Engineer: The surface this minibinder covers is a mostly helical patch, with an adjoining loop and strand, on an ArsR family transcriptional regulator from a Chloroflexota bacterium.

The target sequence is: MTIQPTESIAARDLRLLRDLYRALADPTRLRVCAILGESGPLSVNELSSRVGLSQPLMSWHLRILRTAGLIETRPHGREKLCALRPSAFEALAAAQRRLVAGDLRVAAAAGLDSGGLLGVR

The 81-residue starting binder is: GRPLSNSQREDVVYIALDEMDDVEFDNMAEFSAVYNVAYARGVREYQRILDEGEEDEARARRRIRRAIRRGQREALRALRA

Computed backbone of the complex, before any changes:
């Protein structure tokens, strides 16, 4: 007997968690996120200086974060400023909460929003 | 030829990093090695442009970008051979 997956939302949550965990499983990338959270948007040059990495090595880490959707770039003169995408971190937190609560099926739907489940008491 | 100014070197950095976005890399070491070759090619081409006295900024930028792309391809071939 073959069980067909009927819950595309659950599969999306697991893929999201895997991709974001992989992107954040590095001390340098976590530090970059912390710096951007404290300082707001910064260029590759500014991040390189603060972290102590060359610009190409910093750019490598930034492309991993950007590809995962955790940061975005904004033009600023001839440079690009990197900024956190807060919605991506909110989506990560929500997917993680659904994972540990055993509720991957309904996590994306507002019908079981965090208030409903957490507000049982 | 005359060395590039800090501002001109930064221009090459940003062009090279932008061109790196179009290429898939297996790891950070590969990325860095390819970047170093591409950047050096961009710098050399910029110096050549300045020596020639090219005044068309758009043409100069296209030449630099092409030199960077050639460097990327050469470096990738060498690393993956």
């Amino acid at each position: 007997m073959t069980i067909q997956p009927t819950e595309s939302i659950a599969a999306r949550d697991l893929r999201l968690l895997r991709d974001l965990y992989r992107a954040l499983a590095d001390p340098t990338r976590l530090r970059v996120c912390a710096i951007l959270g404290e300082s707001g948007p910064l260029s590759v040059n500014e991040l390189s200086s603060r972290v102590g990495l060359s610009q190409p090595l910093m750019s490598w880490h930034l492309r991993i974060l950007r590809t995962a959707g955790l940061i975005e770039t904004r033009p600023h003169g001839r440079e690009k400023l990197c900024a956190l995408r807060p919605s991506a971190f909110e989506a990560l937190a929500a997917a993680q909460r659904r994972l540990v609560a055993g509720d991957l099926r309904v996590a994306a739907a507002a019908g079981l929003d965090s208030g409903g489940l957490l507000g049982v008491r | 030829g005359r060395p590039l100014s800090n501002s001109q070197r930064e221009d090459v950095v940003y062009i090279a990093l932008d061109e790196m976005d179009d290429v898939e890399f297996d790891n950070m070491a590969e990325f860095s090695a390819v970047y170093n070759v591409a950047y050096a090619r961009g710098v050399r081409e910029y110096q050549r442009i300045l020596d020639e006295g090219e005044e068309d900024e758009a043409r100069a930028r296209r030449r630099i970008r092409r030199a960077i792309r050639r460097g990327q391809r050469e470096a990738l071939r060498a690393l993956r051979a």

What kind of evidence is there for its variants?

Analyst: Every structure and outcome here is a computed prediction, with no measured affinity behind it.

Engineer: In the binder's second helix, F31 rests against the target's P56, S59 and W60. What does F31→N do?

Analyst: It brings a large predicted loss, and the model cannot place the variant reliably. A small polar amide is probably a poor substitute for a ring that covers proline and tryptophan surfaces.

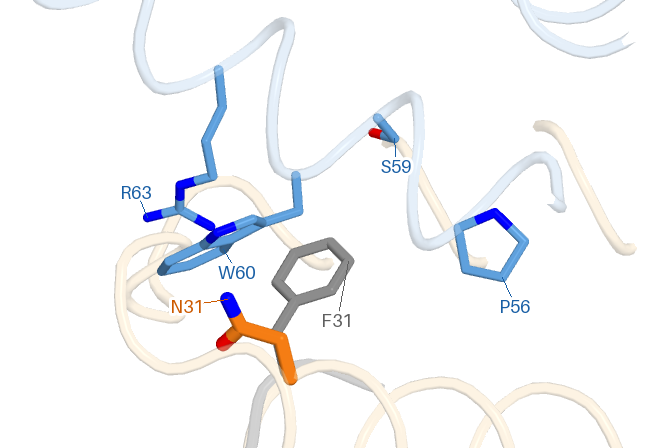
F31→N is overlaid on the earlier pose, with the old side chain in gray, the new one in orange and target residues P56, S59, W60 and R63 in blue. The close-ups each come from a single predicted structure, whose polar contacts are dashed; the text goes by what most predictions agree on, which may be fewer bonds.

Engineer: The binder's loop residue E24 only grazes the target's R63. How about E24→D?

Analyst: That variant ranks far lower than the start, with no dependable binding pose. The charge is unchanged and the side chain is just one carbon shorter, so the faint original contact does not explain the drop.

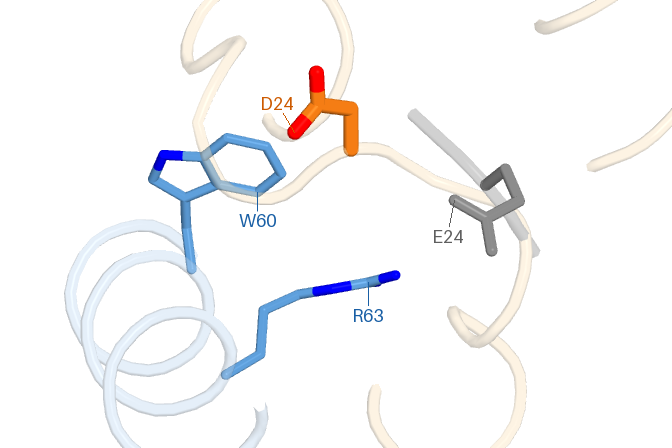
E24→D is overlaid on the earlier pose beside target W60 and R63.

Engineer: Back at the binder ring that meets P56, S59 and W60, what happens with F31→I?

Analyst: By the model, it is much less likely to bind, and its placement is uncertain. Since isoleucine is also nonpolar, the position seems to need the reach or flat face of phenylalanine as well. The start remains the best design so far.

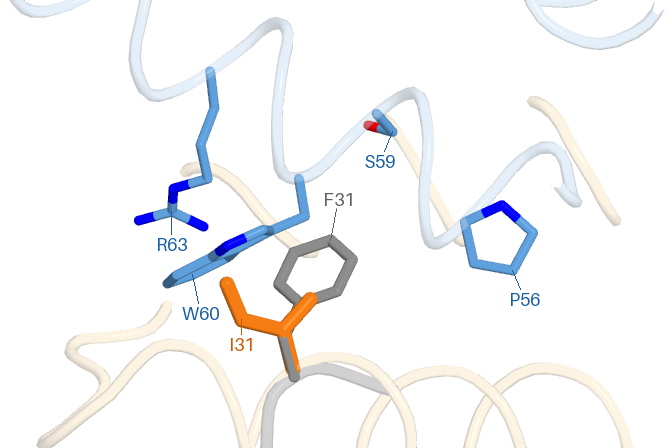
F31→I is superimposed on the earlier pose, with target P56, S59, W60 and R63.

Engineer: One variant pairs S7→N with Y14→I in the binder's first helix. S7 brushes the target's R78, while Y14 lies against the target's E79 and hydrogen-bonds to it. How does the pair fare?

Analyst: It gives a predicted gain, and both substitutions carry forward. N7 has no lasting target contact, and I14 still touches E79 but without the hydrogen bond. That bond appears dispensable, though the contacts do not explain the gain and neither substitution can be credited alone.

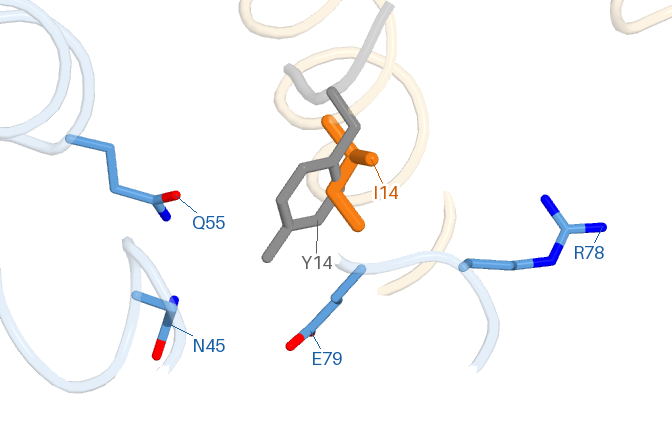
Y14→I is shown with target N45, Q55, R78 and E79.

Engineer: On that new background, binder D18 forms a salt bridge with target K80. What follows from D18→Y?

Analyst: It is predicted to destabilize the complex greatly, and no clear pose emerges. The likely cost is removing the negative charge that pairs with the lysine, and tyrosine's bulk may add to it.

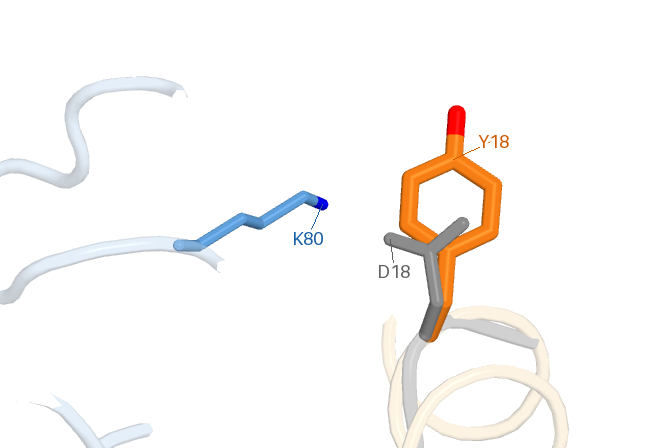
D18→Y is overlaid on the earlier pose next to target K80.

Engineer: E10, in the binder's first helix, hydrogen-bonds to target Q55 and sits near the like charge of target E79. What about E10→L?

Analyst: The modelled interface deteriorates sharply, leaving the binder's position in doubt. Leucine removes the like charge, but its side chain cannot hydrogen-bond, which suggests that the polar link to Q55 matters more than any repulsion.

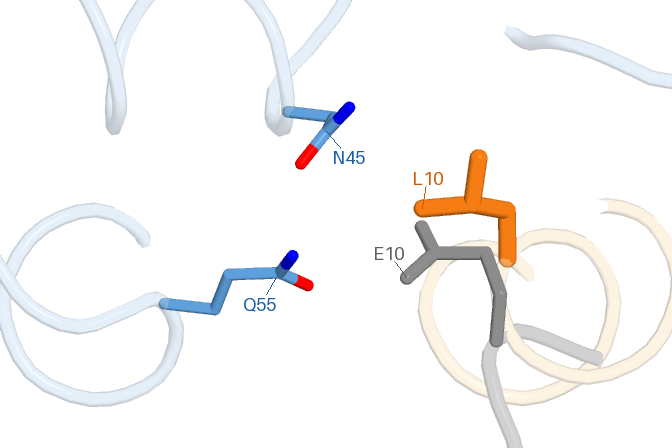
E10→L appears beside target N45 and Q55.

Engineer: Binder D21, in the same helix, makes salt bridges to the target's R66 and K80. How does D21→E compare?

Analyst: It ranks lower than the best design so far, so D21 stays. Glutamate keeps the bridge to K80 and loses the one to R66, perhaps because its extra length moves the charge from between them.

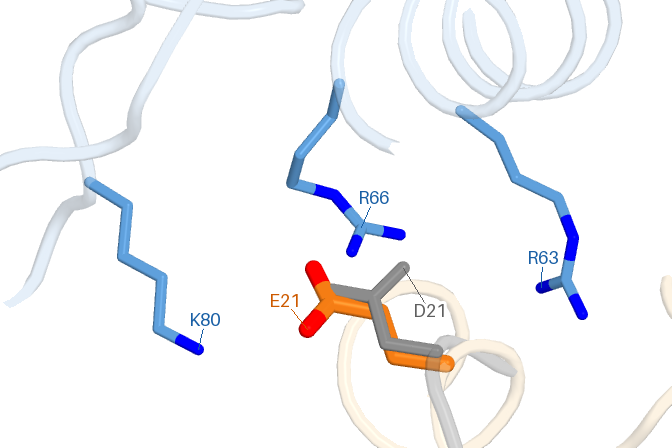
D21→E is drawn with target R63, R66 and K80.

Engineer: Suppose E24→D comes with E57→P. Binder E24 skims target R63, and E57, in the binder's third helix, has a salt bridge to target R78.

Analyst: The predicted loss is large, and the model settles on no trustworthy arrangement. Proline removes the charge and may distort the helix, but E24→D already ranks far lower by itself, so proline's share is unknown.

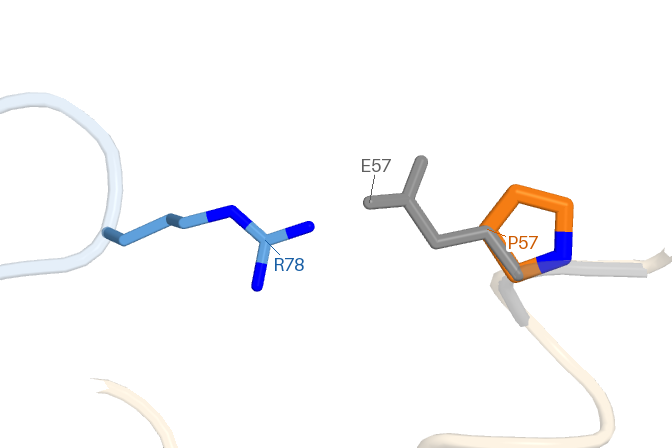
E57→P is superimposed on the earlier pose near target R78.

Engineer: V23, in the binder's loop, has a backbone hydrogen bond to target R63. What is the effect of V23→I?

Analyst: The ranking is essentially unchanged, and valine is retained. I23 makes the same bond, presumably because a main-chain contact is little affected by an extra side-chain carbon.

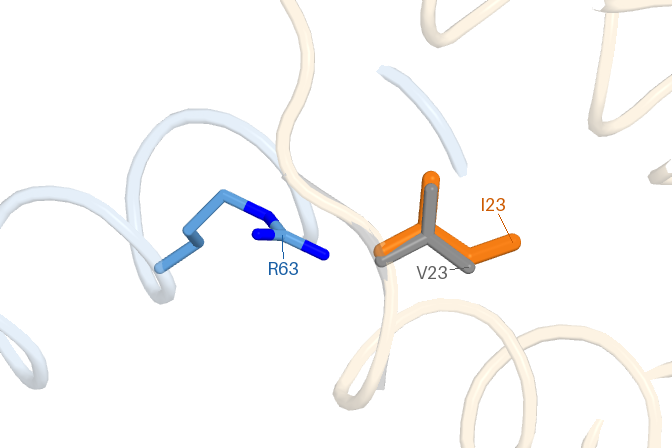
V23→I is shown next to target R63.

Engineer: S32, in the binder's second helix, has no consistent contact with the target. And with S32→M?

Analyst: The modelled interface improves, making this the best design so far. M32 reaches the target's P56, and its long, flexible side chain probably extends the nonpolar cover that binder F31 and Y35 give that proline.

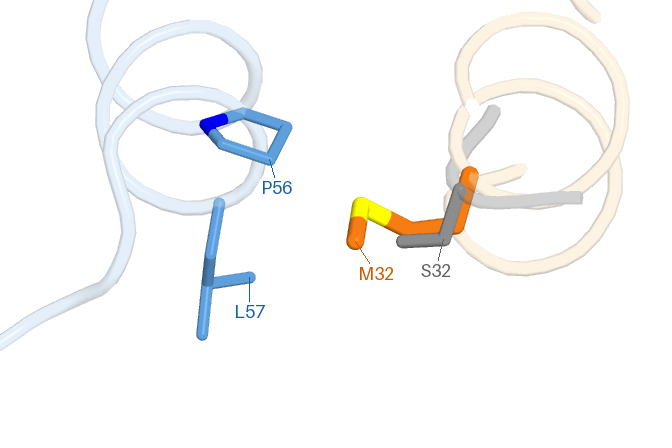
S32→M appears with target P56 and L57.

Engineer: A helical turn away, binder M28 nestles against target L57 and W60. What does M28→A do?

Analyst: That variant ranks far lower and is set aside. Alanine still touches W60 but no longer reaches L57, likely leaving a gap in the hydrophobic packing.

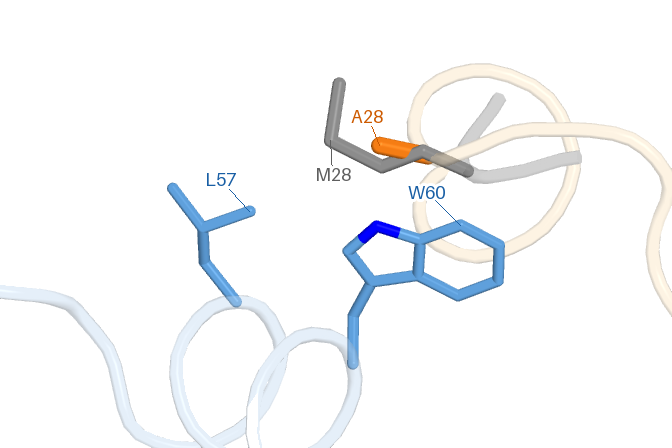
M28→A is drawn beside target L57 and W60.

Engineer: With M32 in place, binder D21 still bridges target R66 and K80. How does D21→E fare here?

Analyst: It comes out about level, and D21 is kept. Once more, glutamate pairs only with K80. The same contact change accompanies a predicted loss on the earlier background, so the value of the R66 bridge may depend on the rest of the interface.

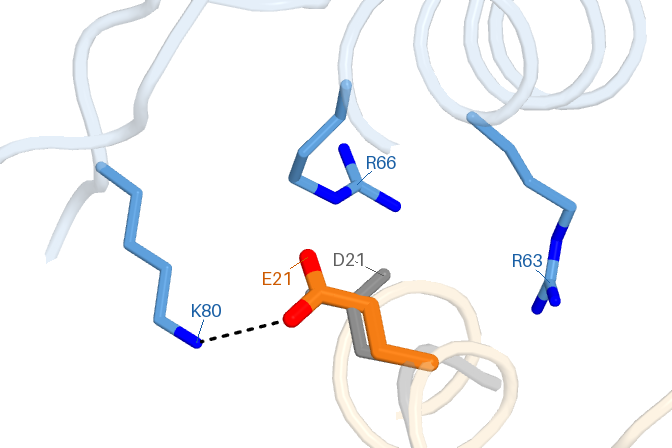
D21→E is shown among target R63, R66 and K80.

Engineer: Returning to binder M28 and its contacts with L57 and W60, what about M28→Y?

Analyst: There is no clear predicted gain or loss, so methionine stays. Y28 touches both of those target residues. Elsewhere, binder F25 gains contact with W60, and target R78 gains a salt bridge from binder E57 and packing from binder R61, without lifting the rank. Taken with alanine, this suggests that position 28 needs enough bulk to span L57 and W60.

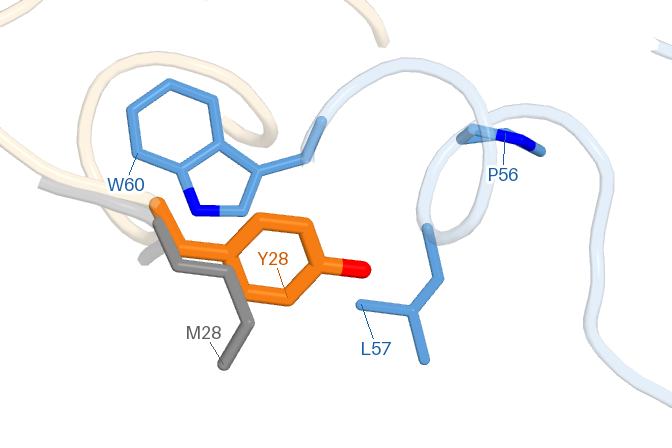
M28→Y appears with target P56, L57 and W60.

Engineer: Binder E10 still hydrogen-bonds to target Q55. What comes of E10→Q?

Analyst: It is predicted to stabilize the complex, and it carries forward. Q10 preserves the hydrogen bond while shedding a negative charge that sits near target E79 in an earlier design. Leucine also sheds that charge and ranks far lower, so the advantage probably lies in being neutral and still able to hydrogen-bond.

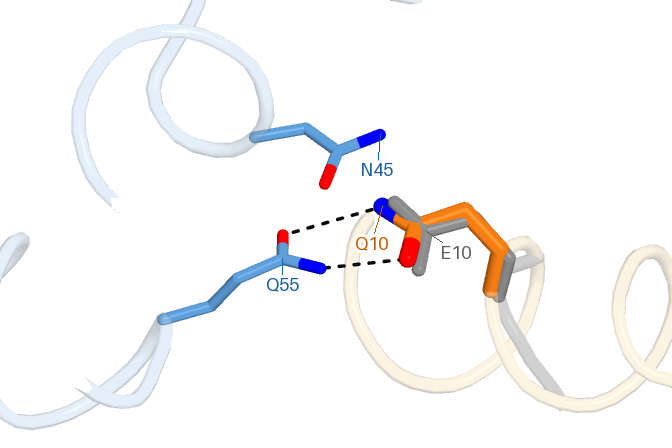
E10→Q is drawn with target N45 and Q55.

Engineer: And D18→Q, at the binder aspartate that pairs with target K80?

Analyst: The model makes binding much less likely and offers no reliable pose, so D18 remains. Glutamine and tyrosine differ in shape but both lack the charge, which points to the salt bridge as the important feature.

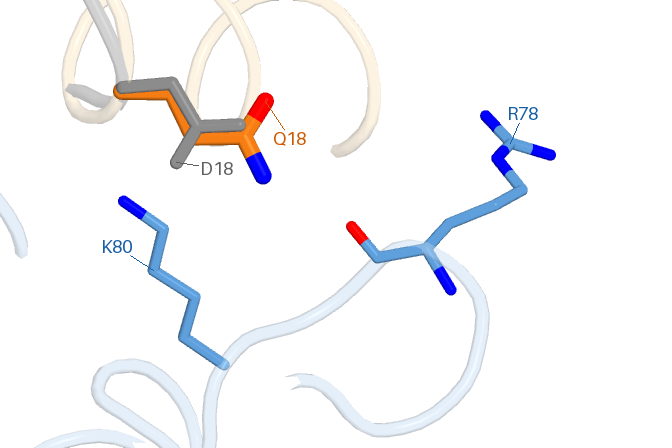
D18→Q is overlaid on the earlier pose with target R78 and K80.

Engineer: What if D21→T accompanies F31→N? Binder D21 bridges the target's R66 and K80, and binder F31 now lies against its P56, W60 and R63.

Analyst: Together they cause a large predicted loss, with no well-defined complex. Threonine cannot form the salt bridges, and asparagine lacks the ring. F31→N alone ranks far lower on the starting design and could account for this, so threonine's effect cannot be separated.

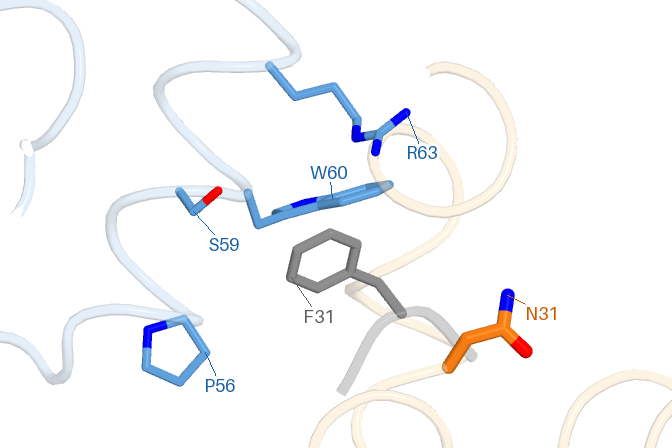
F31→N is superimposed on the earlier pose beside target P56, S59, W60 and R63.

Engineer: Which design ranks highest overall?

Analyst: The one carrying S7→N, E10→Q, Y14→I and S32→M. It ranks far higher than the start, and its interface is predicted with confidence.

Its sequence is: GRPLSNNQRQDVVIIALDEMDDVEFDNMAEFMAVYNVAYARGVREYQRILDEGEEDEARARRRIRRAIRRGQREALRALRA

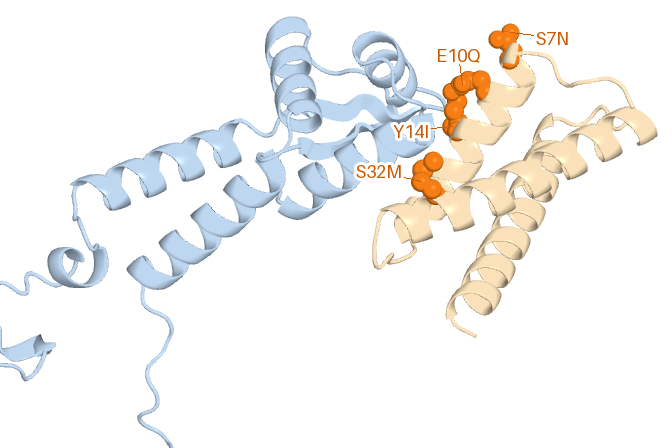
The whole complex is shown with the target in pale blue, the binder in pale orange and the side chains that differ from the start as orange spheres.

Engineer: So what does this target want from a binder?

Analyst: The predictions favor broad nonpolar cover of the target's P56, L57 and W60. The binder's second helix supplies it with an aromatic ring at 31, a large side chain such as methionine or tyrosine at 28, and M32 and Y35 against the proline. L17 adds packing from the first helix.

Around that patch, they favor acidic binder residues facing the target's basic ones: D18 with K80, D21 with R66 and K80, and D11 with R78, although no variant tests D11. They also prefer a neutral hydrogen-bonding side chain at binder position 10, opposite target Q55. Binder M20 and V23 hold target R63 through backbone hydrogen bonds.

By the model, the binder substitutions to avoid are asparagine or isoleucine at 31, alanine at 28, leucine at 10, an uncharged residue at 18 and, for reasons the contacts leave open, aspartate at 24. Glutamate at 21 at best matches the shorter aspartate.